Biochemist: The target is an HPr family phosphocarrier protein from Candidatus Poseidoniia, possibly just one domain of it, and the binder is a nanobody.

Target: MAVENLVTVTNPVGLHARPVAQIVELARSLEVVITINKGETVGHGHSTLSMLAMGVVTGDEVVVRATGKDAEIAVQEVLAVLTSREPS

Starting nanobody: QVQLQESGGGLVQAGGSLRLSCAASGTIGGILLMGWYRQAPGKERELVAGIFQYGSTRYADSVKGRFTISRDNAKNTVYLQMNSLKPEDTAVYYCAVREFGKVNPNSVDYYWGQGTQVTVSS

The predicted pose of the binder on its target:
Amino acid sequence: MAVENLVTVTNPVGLHARPVAQIVELARSLEVVITINKGETVGHGHSTLSMLAMGVVTGDEVVVRATGKDAEIAVQEVLAVLTSREPS
Amino acid sequence: QVQLQESGGGLVQAGGSLRLSCAASGTIGGILLMGWYRQAPGKERELVAGIFQYGSTRYADSVKGRFTISRDNAKNTVYLQMNSLKPEDTAVYYCAVREFGKVNPNSVDYYWGQGTQVTVSS
Repeated sequence: MAVENLVTVTNPVGLHARPVAQIVELARSLEVVITINKGETVGHGHSTLSMLAMGVVTGDEVVVRATGKDAEIAVQEVLAVLTSREPS
Repeated sequence: QVQLQESGGGLVQAGGSLRLSCAASGTIGGILLMGWYRQAPGKERELVAGIFQYGSTRYADSVKGRFTISRDNAKNTVYLQMNSLKPEDTAVYYCAVREFGKVNPNSVDYYWGQGTQVTVSS
């Protein structure tokens, strides 16, 4: 199963250490492969370094893509991460 | 350091119900996942049900439609309602919590309960 969604990043920190840790944990906890694309730049959901290196900031548009049994759950949670107004 | 308090296990006849609960205290970061794993003798520990930070739930195929996980965020407590229990559900059930690391925010700390026995007799 493959799921993808285009989203504008509205969380206040972009794709920094905490959002990245959330996505890596999702990839570890679900039967899924997660990728995030900003143009030609790709971040892999199992790789902290690849996602941090993307340089995704608030306001960027990205494509969230997931494949596998848990693809719908994965996309839903990643979209929430990227659009969360984090209650900190 | 996170402390987990589990309750609700026991012996029940096939077709019966049990409700497990697990309260987490001492949390210092965001809770990423709360849920239940189980391990039967001679088998690997498997995820039964989990609730992720933003409310998505995942169930093992073998329990789908029979088990319901829910969460009370104010109490950091997760509940597993187990209906239509089968002998195959017999296992030790472990509460699990995953939380951001205290020292390294890129790390995730894993916490496990002591486990509670669920036995389903035919």

How does it sit?

Structural biologist: Nothing here is measured in a lab; the structures and every effect are computed. Numbering runs sequentially along each chain. The nanobody lies across two helices. In CDR2, F52 rests against the target's L26, S29, L30 and E77, while Y54 and S56 hydrogen-bond to target E77 and R58 pairs with target D70. In CDR3, R98 forms a salt bridge with target E25, and F100 leans on target R18 and Q22.

Biochemist: Call the best design so far the template, beginning with this one. What does the nanobody mutation F52M do?

Structural biologist: It is computed to be unfavorable, so the template stays. The phenylalanine covers a patch around the target's L26 and L30, and with methionine the complex cannot be placed reliably. A flexible chain is probably a poor substitute for a flat ring there.

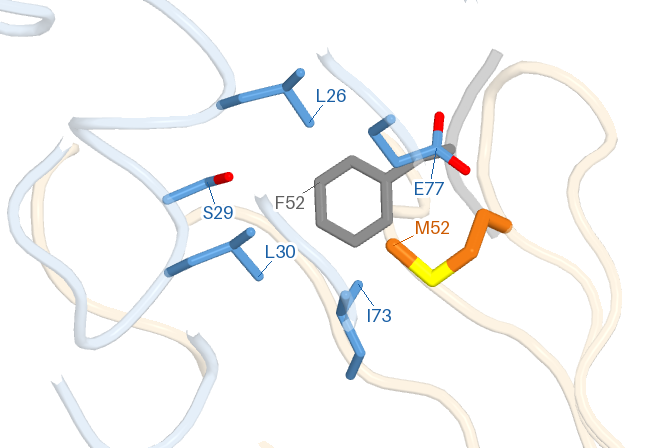
F52M near target L26, S29, L30 and E77, with the old side chain gray, the new one orange and target residues blue. The close-ups each come from a single predicted structure, whose polar contacts are dashed; a bond that most other predictions lack is treated as absent in the text.

Biochemist: What about L33F together with Y110D?

Structural biologist: The pair is favored by the calculation and becomes the template. In CDR1, L33 only grazes target S29, and F33 makes no lasting contact. In CDR3, D110 trades the tyrosine's hydrogen bond to target E25 for a salt bridge with target R28, though it lies near E25's negative charge. The nanobody's R98 also gains a hydrogen bond to target S29. Neither mutation can be credited alone.

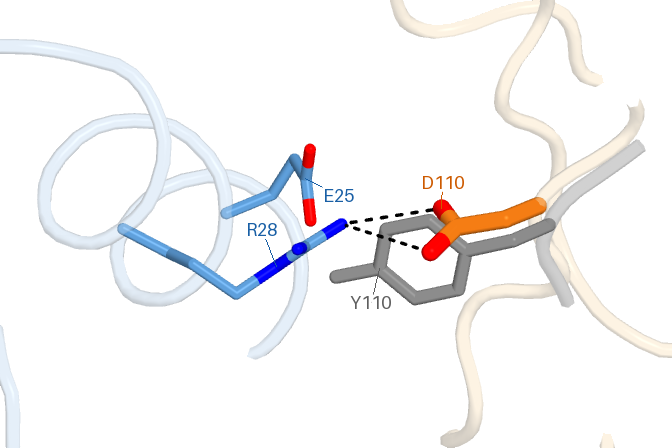
Y110D with target E25 and R28.

Biochemist: And R58K, in CDR2?

Structural biologist: That is computed to be favorable and is carried forward. Lysine keeps the arginine's salt bridges to the target's E31 and D70 but leaves I73, and the nanobody's V108 slips off target E25. A positive charge suits this acidic spot, but the contacts don't explain why lysine does better.

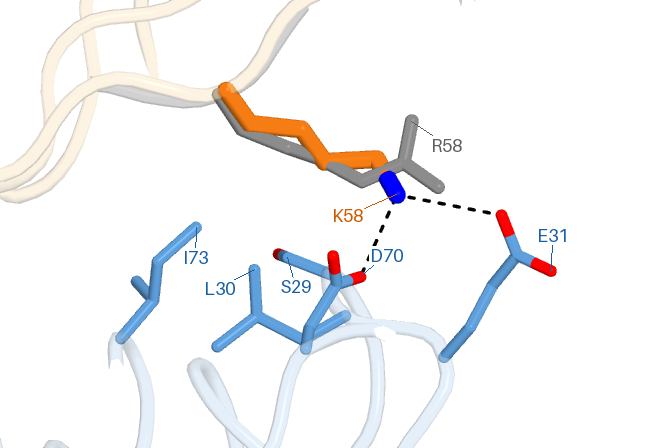
R58K with target E31, D70 and I73.

Biochemist: How does F52W fare?

Structural biologist: The calculation finds it about neutral, so F52 stays. Tryptophan still covers the target's L26, L30 and E77, and adds hydrogen bonds to E25 and S29. The site seems to accept a larger aromatic ring without rewarding the extra bonds.

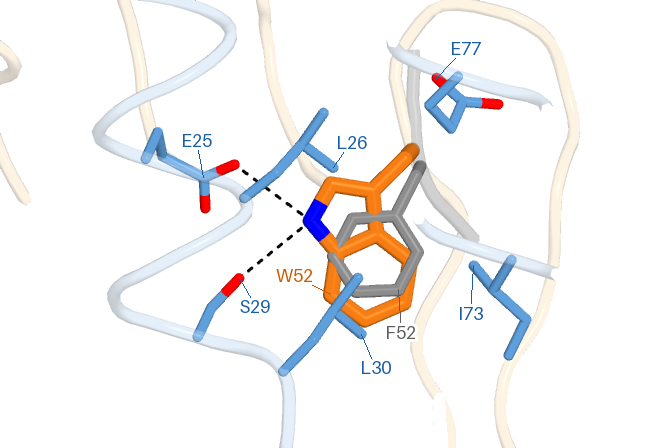
F52W with target E25, L26, S29, L30 and E77.

Biochemist: Next comes Y54T, in the same loop.

Structural biologist: It is disfavored by the calculation and dropped. Threonine keeps the backbone hydrogen bond to target E77 and adds bonds to Q76 and E77, but gives up the tyrosine's contact with target A80 and V81. The nanobody's S56 also loses its backbone bond and packing with E77. Threonine's branched side chain may unsettle this turn.

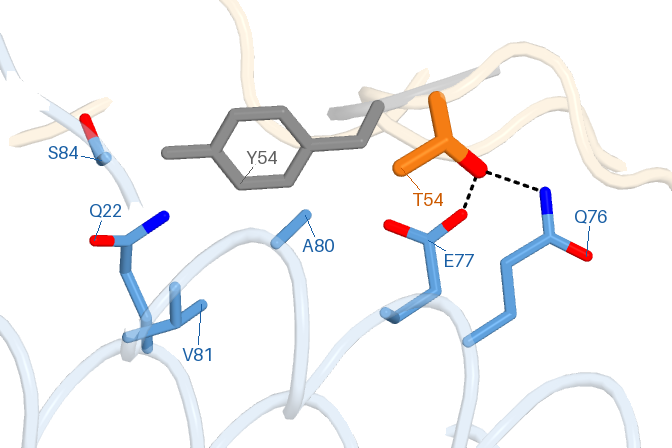
Y54T with target Q76, E77, A80 and V81.

Biochemist: What happens with its neighbor, Q53R?

Structural biologist: This step is computed to be favorable, and R53 joins the template. Glutamine hydrogen-bonds to target Q22, whereas arginine forms a salt bridge with E86 in the target's C-terminal tail. The nanobody's L32 and V108 also settle against target Q22 and E25. A long, positive side chain plausibly helps by reaching that acidic residue.

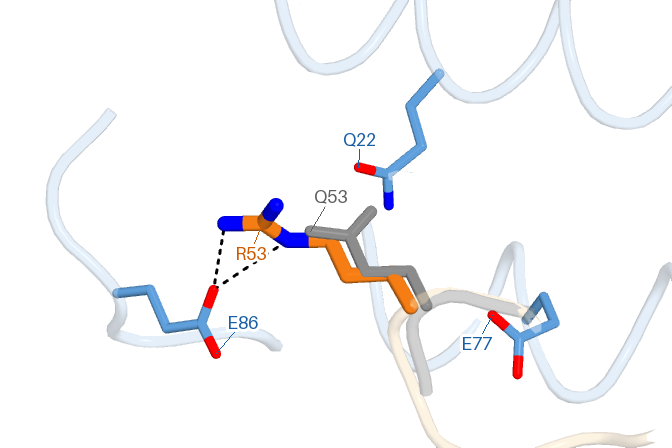
Q53R with target Q22 and E86.

Biochemist: Over in CDR3, what does R98S do?

Structural biologist: It is strongly disfavored by the calculation, and R98 is kept. The arginine lies along target E25, pairs with its charge and hydrogen-bonds to S29, despite having target R28 nearby. With serine, no dependable binding arrangement is predicted. I infer that the arginine's reach and charge anchor the loop.

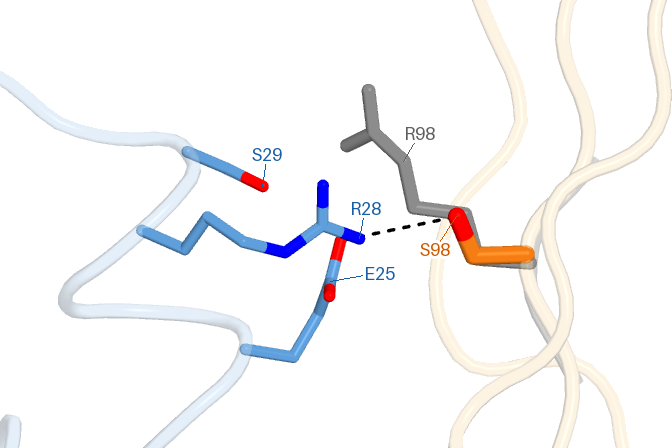
R98S with target E25, R28 and S29.

Biochemist: And N106W, further along that loop?

Structural biologist: The computed outcome is essentially unchanged, as is the template. Asparagine touches the target's A17 and T48, and tryptophan extends that to the target's L52. There is room for bulk, but covering more surface here appears to add little.

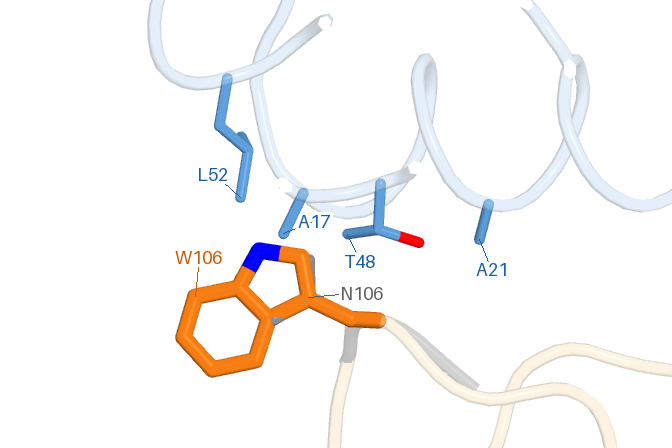
N106W with target A17, T48 and L52.

Biochemist: What about Y54G, P105D and D110Q in one step?

Structural biologist: Together they are computed to be favorable, and all three enter the template. G54 sheds the tyrosine's packing against the target's E77, A80, V81 and S84 but keeps the backbone bond to E77. Where P105 touches target A17, D105 makes a backbone hydrogen bond to target R18, which the nanobody's N106 now bonds to as well. Q110 gives up the salt bridge with target R28. The credit can't be divided, but neither the tyrosine ring nor that bridge looks essential.

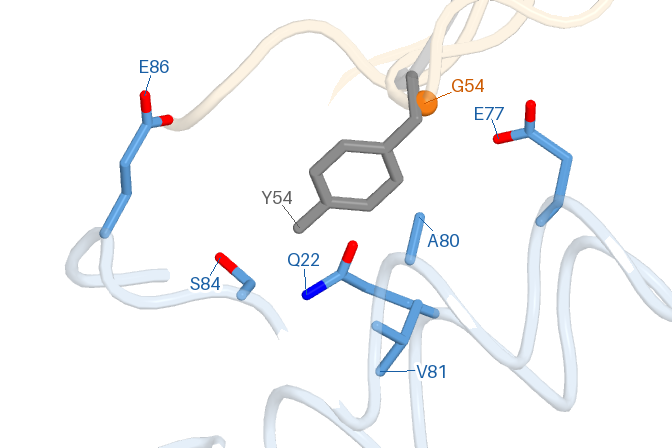
Y54G with target E77, A80, V81 and S84.

Biochemist: How do L32I and S56T do as a pair?

Structural biologist: They are disfavored by the calculation, and neither is kept. I32 touches target E25 as well as the leucine's partner, Q22. T56 holds on to target E77 and meets I73, but lacks serine's hydrogen bond to Q76. The salt bridge from the nanobody's K58 to target E31 goes too, as does the bond from N106 to target R18. Either mutation could be responsible.

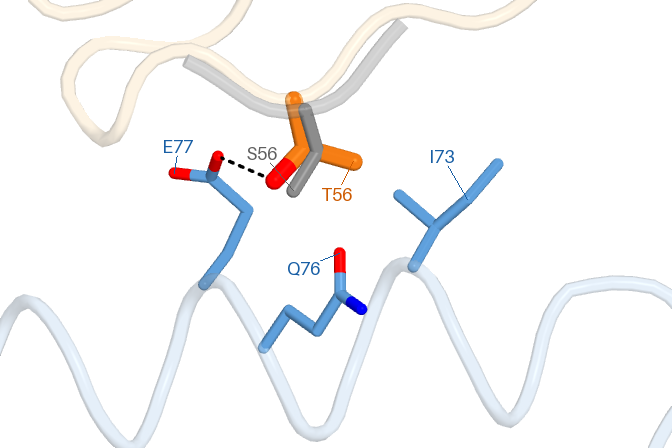
S56T with target I73, Q76 and E77.

Biochemist: Now take G55L, K58I and N106S together.

Structural biologist: That combination is computed to be highly unfavorable, so the template stands. L55 loses glycine's backbone bond to target E77 and only brushes it. I58 touches target L30 but cannot form lysine's salt bridges to E31 and D70. S106 leaves target R18 for A17, and the nanobody's F52 comes away from target I73 and E77. Crowding the turn and removing the charge are both plausible causes, though neither is isolated.

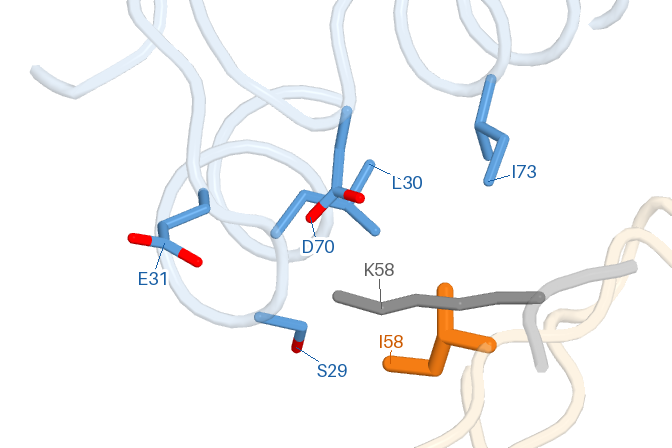
K58I with target L30, E31, D70 and I73.

Biochemist: What does S56Q do by itself?

Structural biologist: It comes out about even in the calculation, and serine stays. Glutamine replaces serine's side-chain hydrogen bonds to the target's Q76 and E77 with packing against I73, Q76 and E77. The backbone bond to E77 survives, so those side-chain bonds seem replaceable.

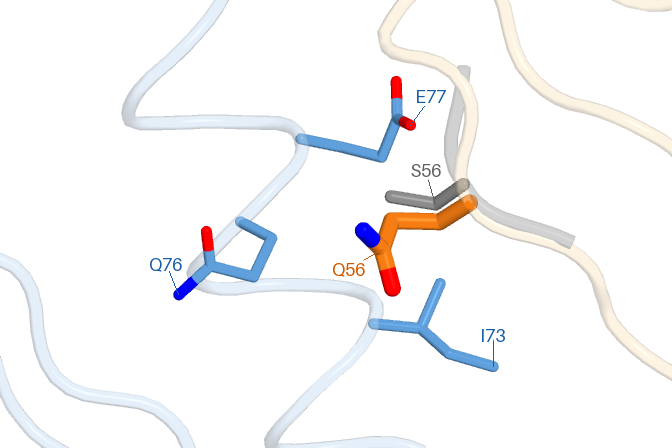
S56Q with target I73, Q76 and E77.

Biochemist: And V108I, in CDR3?

Structural biologist: There is no real computed difference, and it isn't adopted. Both side chains rest against target E25, and the extra carbon finds no new partner.

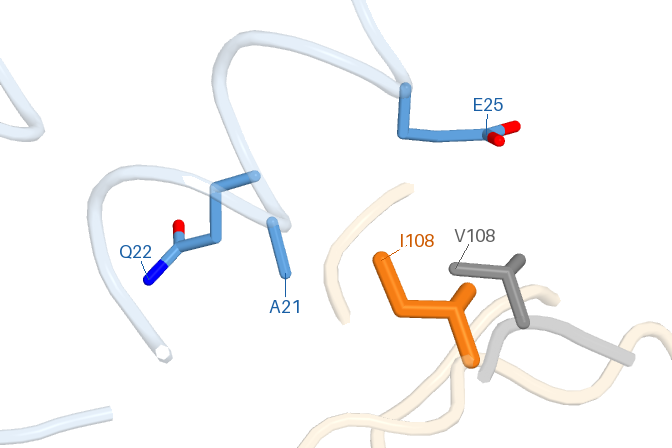
V108I with target A21, Q22 and E25.

Biochemist: What happens with F52S?

Structural biologist: The calculation strongly disfavors it, leaving the template as it is. Phenylalanine sits among the target's L26, L30, I73 and E77, and with serine the predicted placement becomes unreliable. A small polar group presumably leaves that largely hydrophobic patch uncovered.

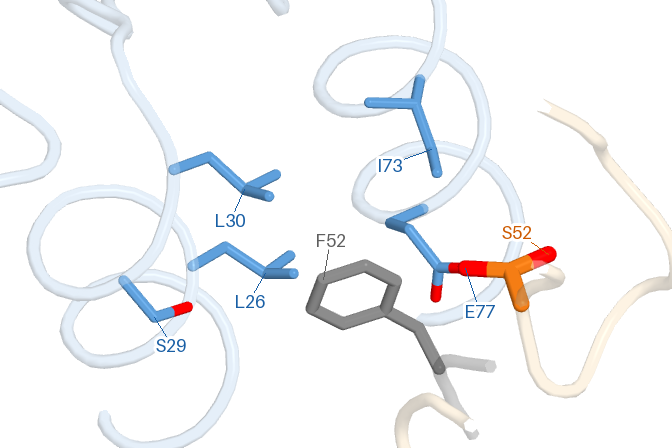
F52S with target L26, L30, I73 and E77.

Biochemist: How about N106T?

Structural biologist: It is computed to be roughly neutral, so N106 remains. Threonine drops asparagine's hydrogen bond and packing with target R18 and touches A17 instead. Along with the tryptophan result, that suggests a tolerant position.

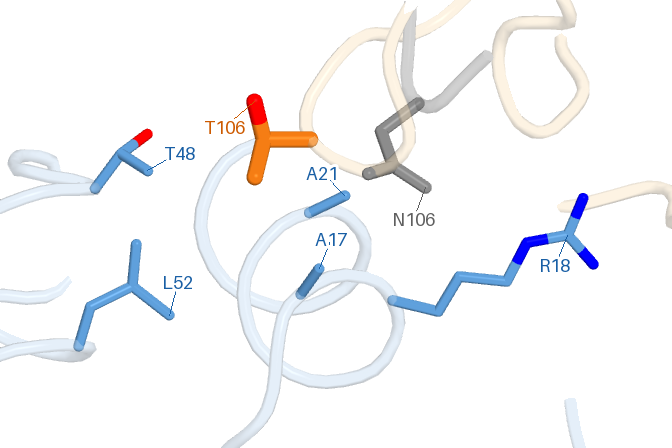
N106T with target A17 and R18.

Biochemist: And F52R?

Structural biologist: That step is computed to be very unfavorable and is discarded. The ring's contacts with the target's L26, L30, I73 and E77 give way to a complex with no trustworthy orientation. Even with E77 close by, a charged group probably suits those hydrophobic side chains badly. Of the replacements here, only the aromatic one holds up.

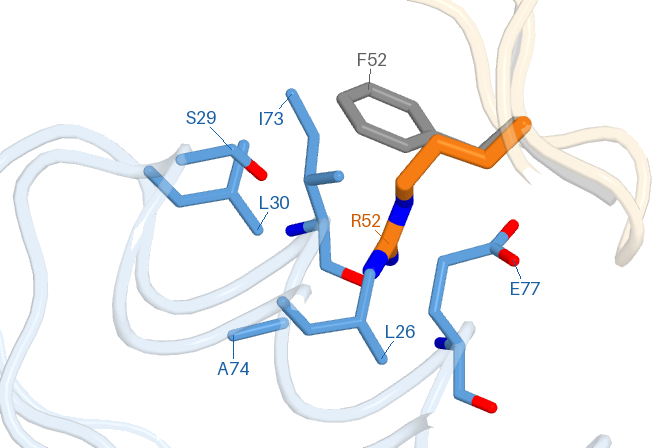
F52R laid onto the earlier design's pose, with target L26, L30, I73 and E77.

Biochemist: What does F100L do, in CDR3?

Structural biologist: It is favored by the calculation and goes into the template. Leucine keeps the phenylalanine's contacts with the target's R18 and Q22 and lets go of A21. The smaller side chain may let the loop settle, since the backbones of the nanobody's G101 and K102 hydrogen-bond to R18 in this design, but that is an inference.

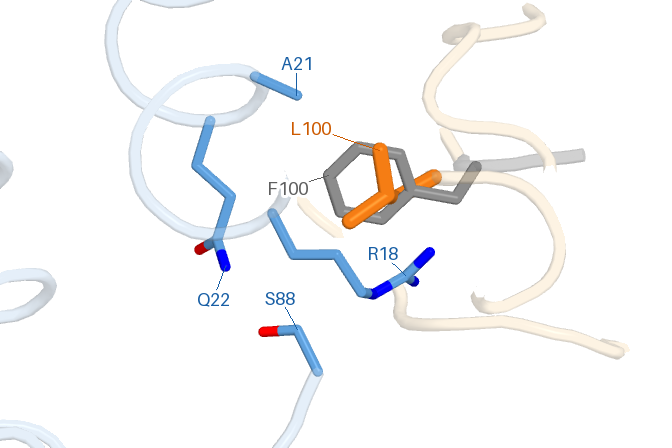
F100L with target R18, A21 and Q22.

Biochemist: Which design is best overall?

Structural biologist: That last template, which carries L33F, Q53R, Y54G, R58K, F100L, P105D and Y110Q. It is computed to be far more favorable than the start, with a confidently predicted interface, though whether it really binds is unknown.

Final nanobody: QVQLQESGGGLVQAGGSLRLSCAASGTIGGILFMGWYRQAPGKERELVAGIFRGGSTKYADSVKGRFTISRDNAKNTVYLQMNSLKPEDTAVYYCAVRELGKVNDNSVDQYWGQGTQVTVSS

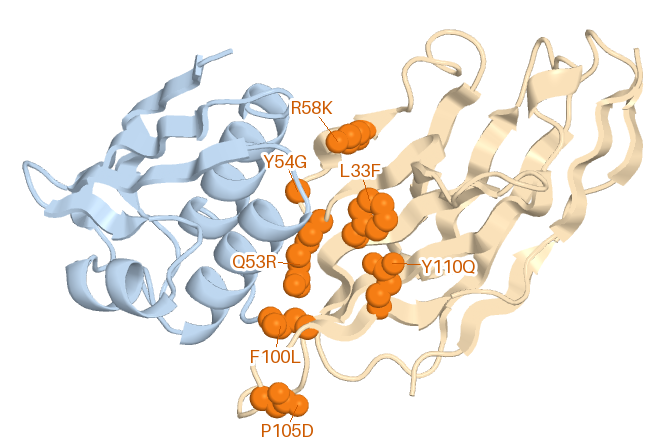
The whole final complex, with the target pale blue, the nanobody pale orange and side chains that differ from the start as orange spheres.

Biochemist: So what does this target want from a binder?

Structural biologist: The predictions favor an aromatic ring at nanobody position 52, over the target's L26, L30 and I73, and arginine at 98, paired with target E25. They favor lysine at 58 beside target D70, and arginine at 53 toward the target's tail, where it finally hydrogen-bonds to S88 instead of pairing with E86. The turn from 54 to 56 offers backbone hydrogen bonds to target E77, with two glycines and a serine in the best design. Leucine is preferred to phenylalanine at 100, against target R18 and Q22, while 106 and 108 tolerate the single changes tried.

The predictions argue against non-aromatic residues at 52, serine at 98 and threonine at 54. Leucine at 55 and loss of the charge at 58 deserve caution, as do isoleucine at 32 and threonine at 56, although those appear only in combinations. Added bulk or extra hydrogen bonds do not in themselves improve predicted binding.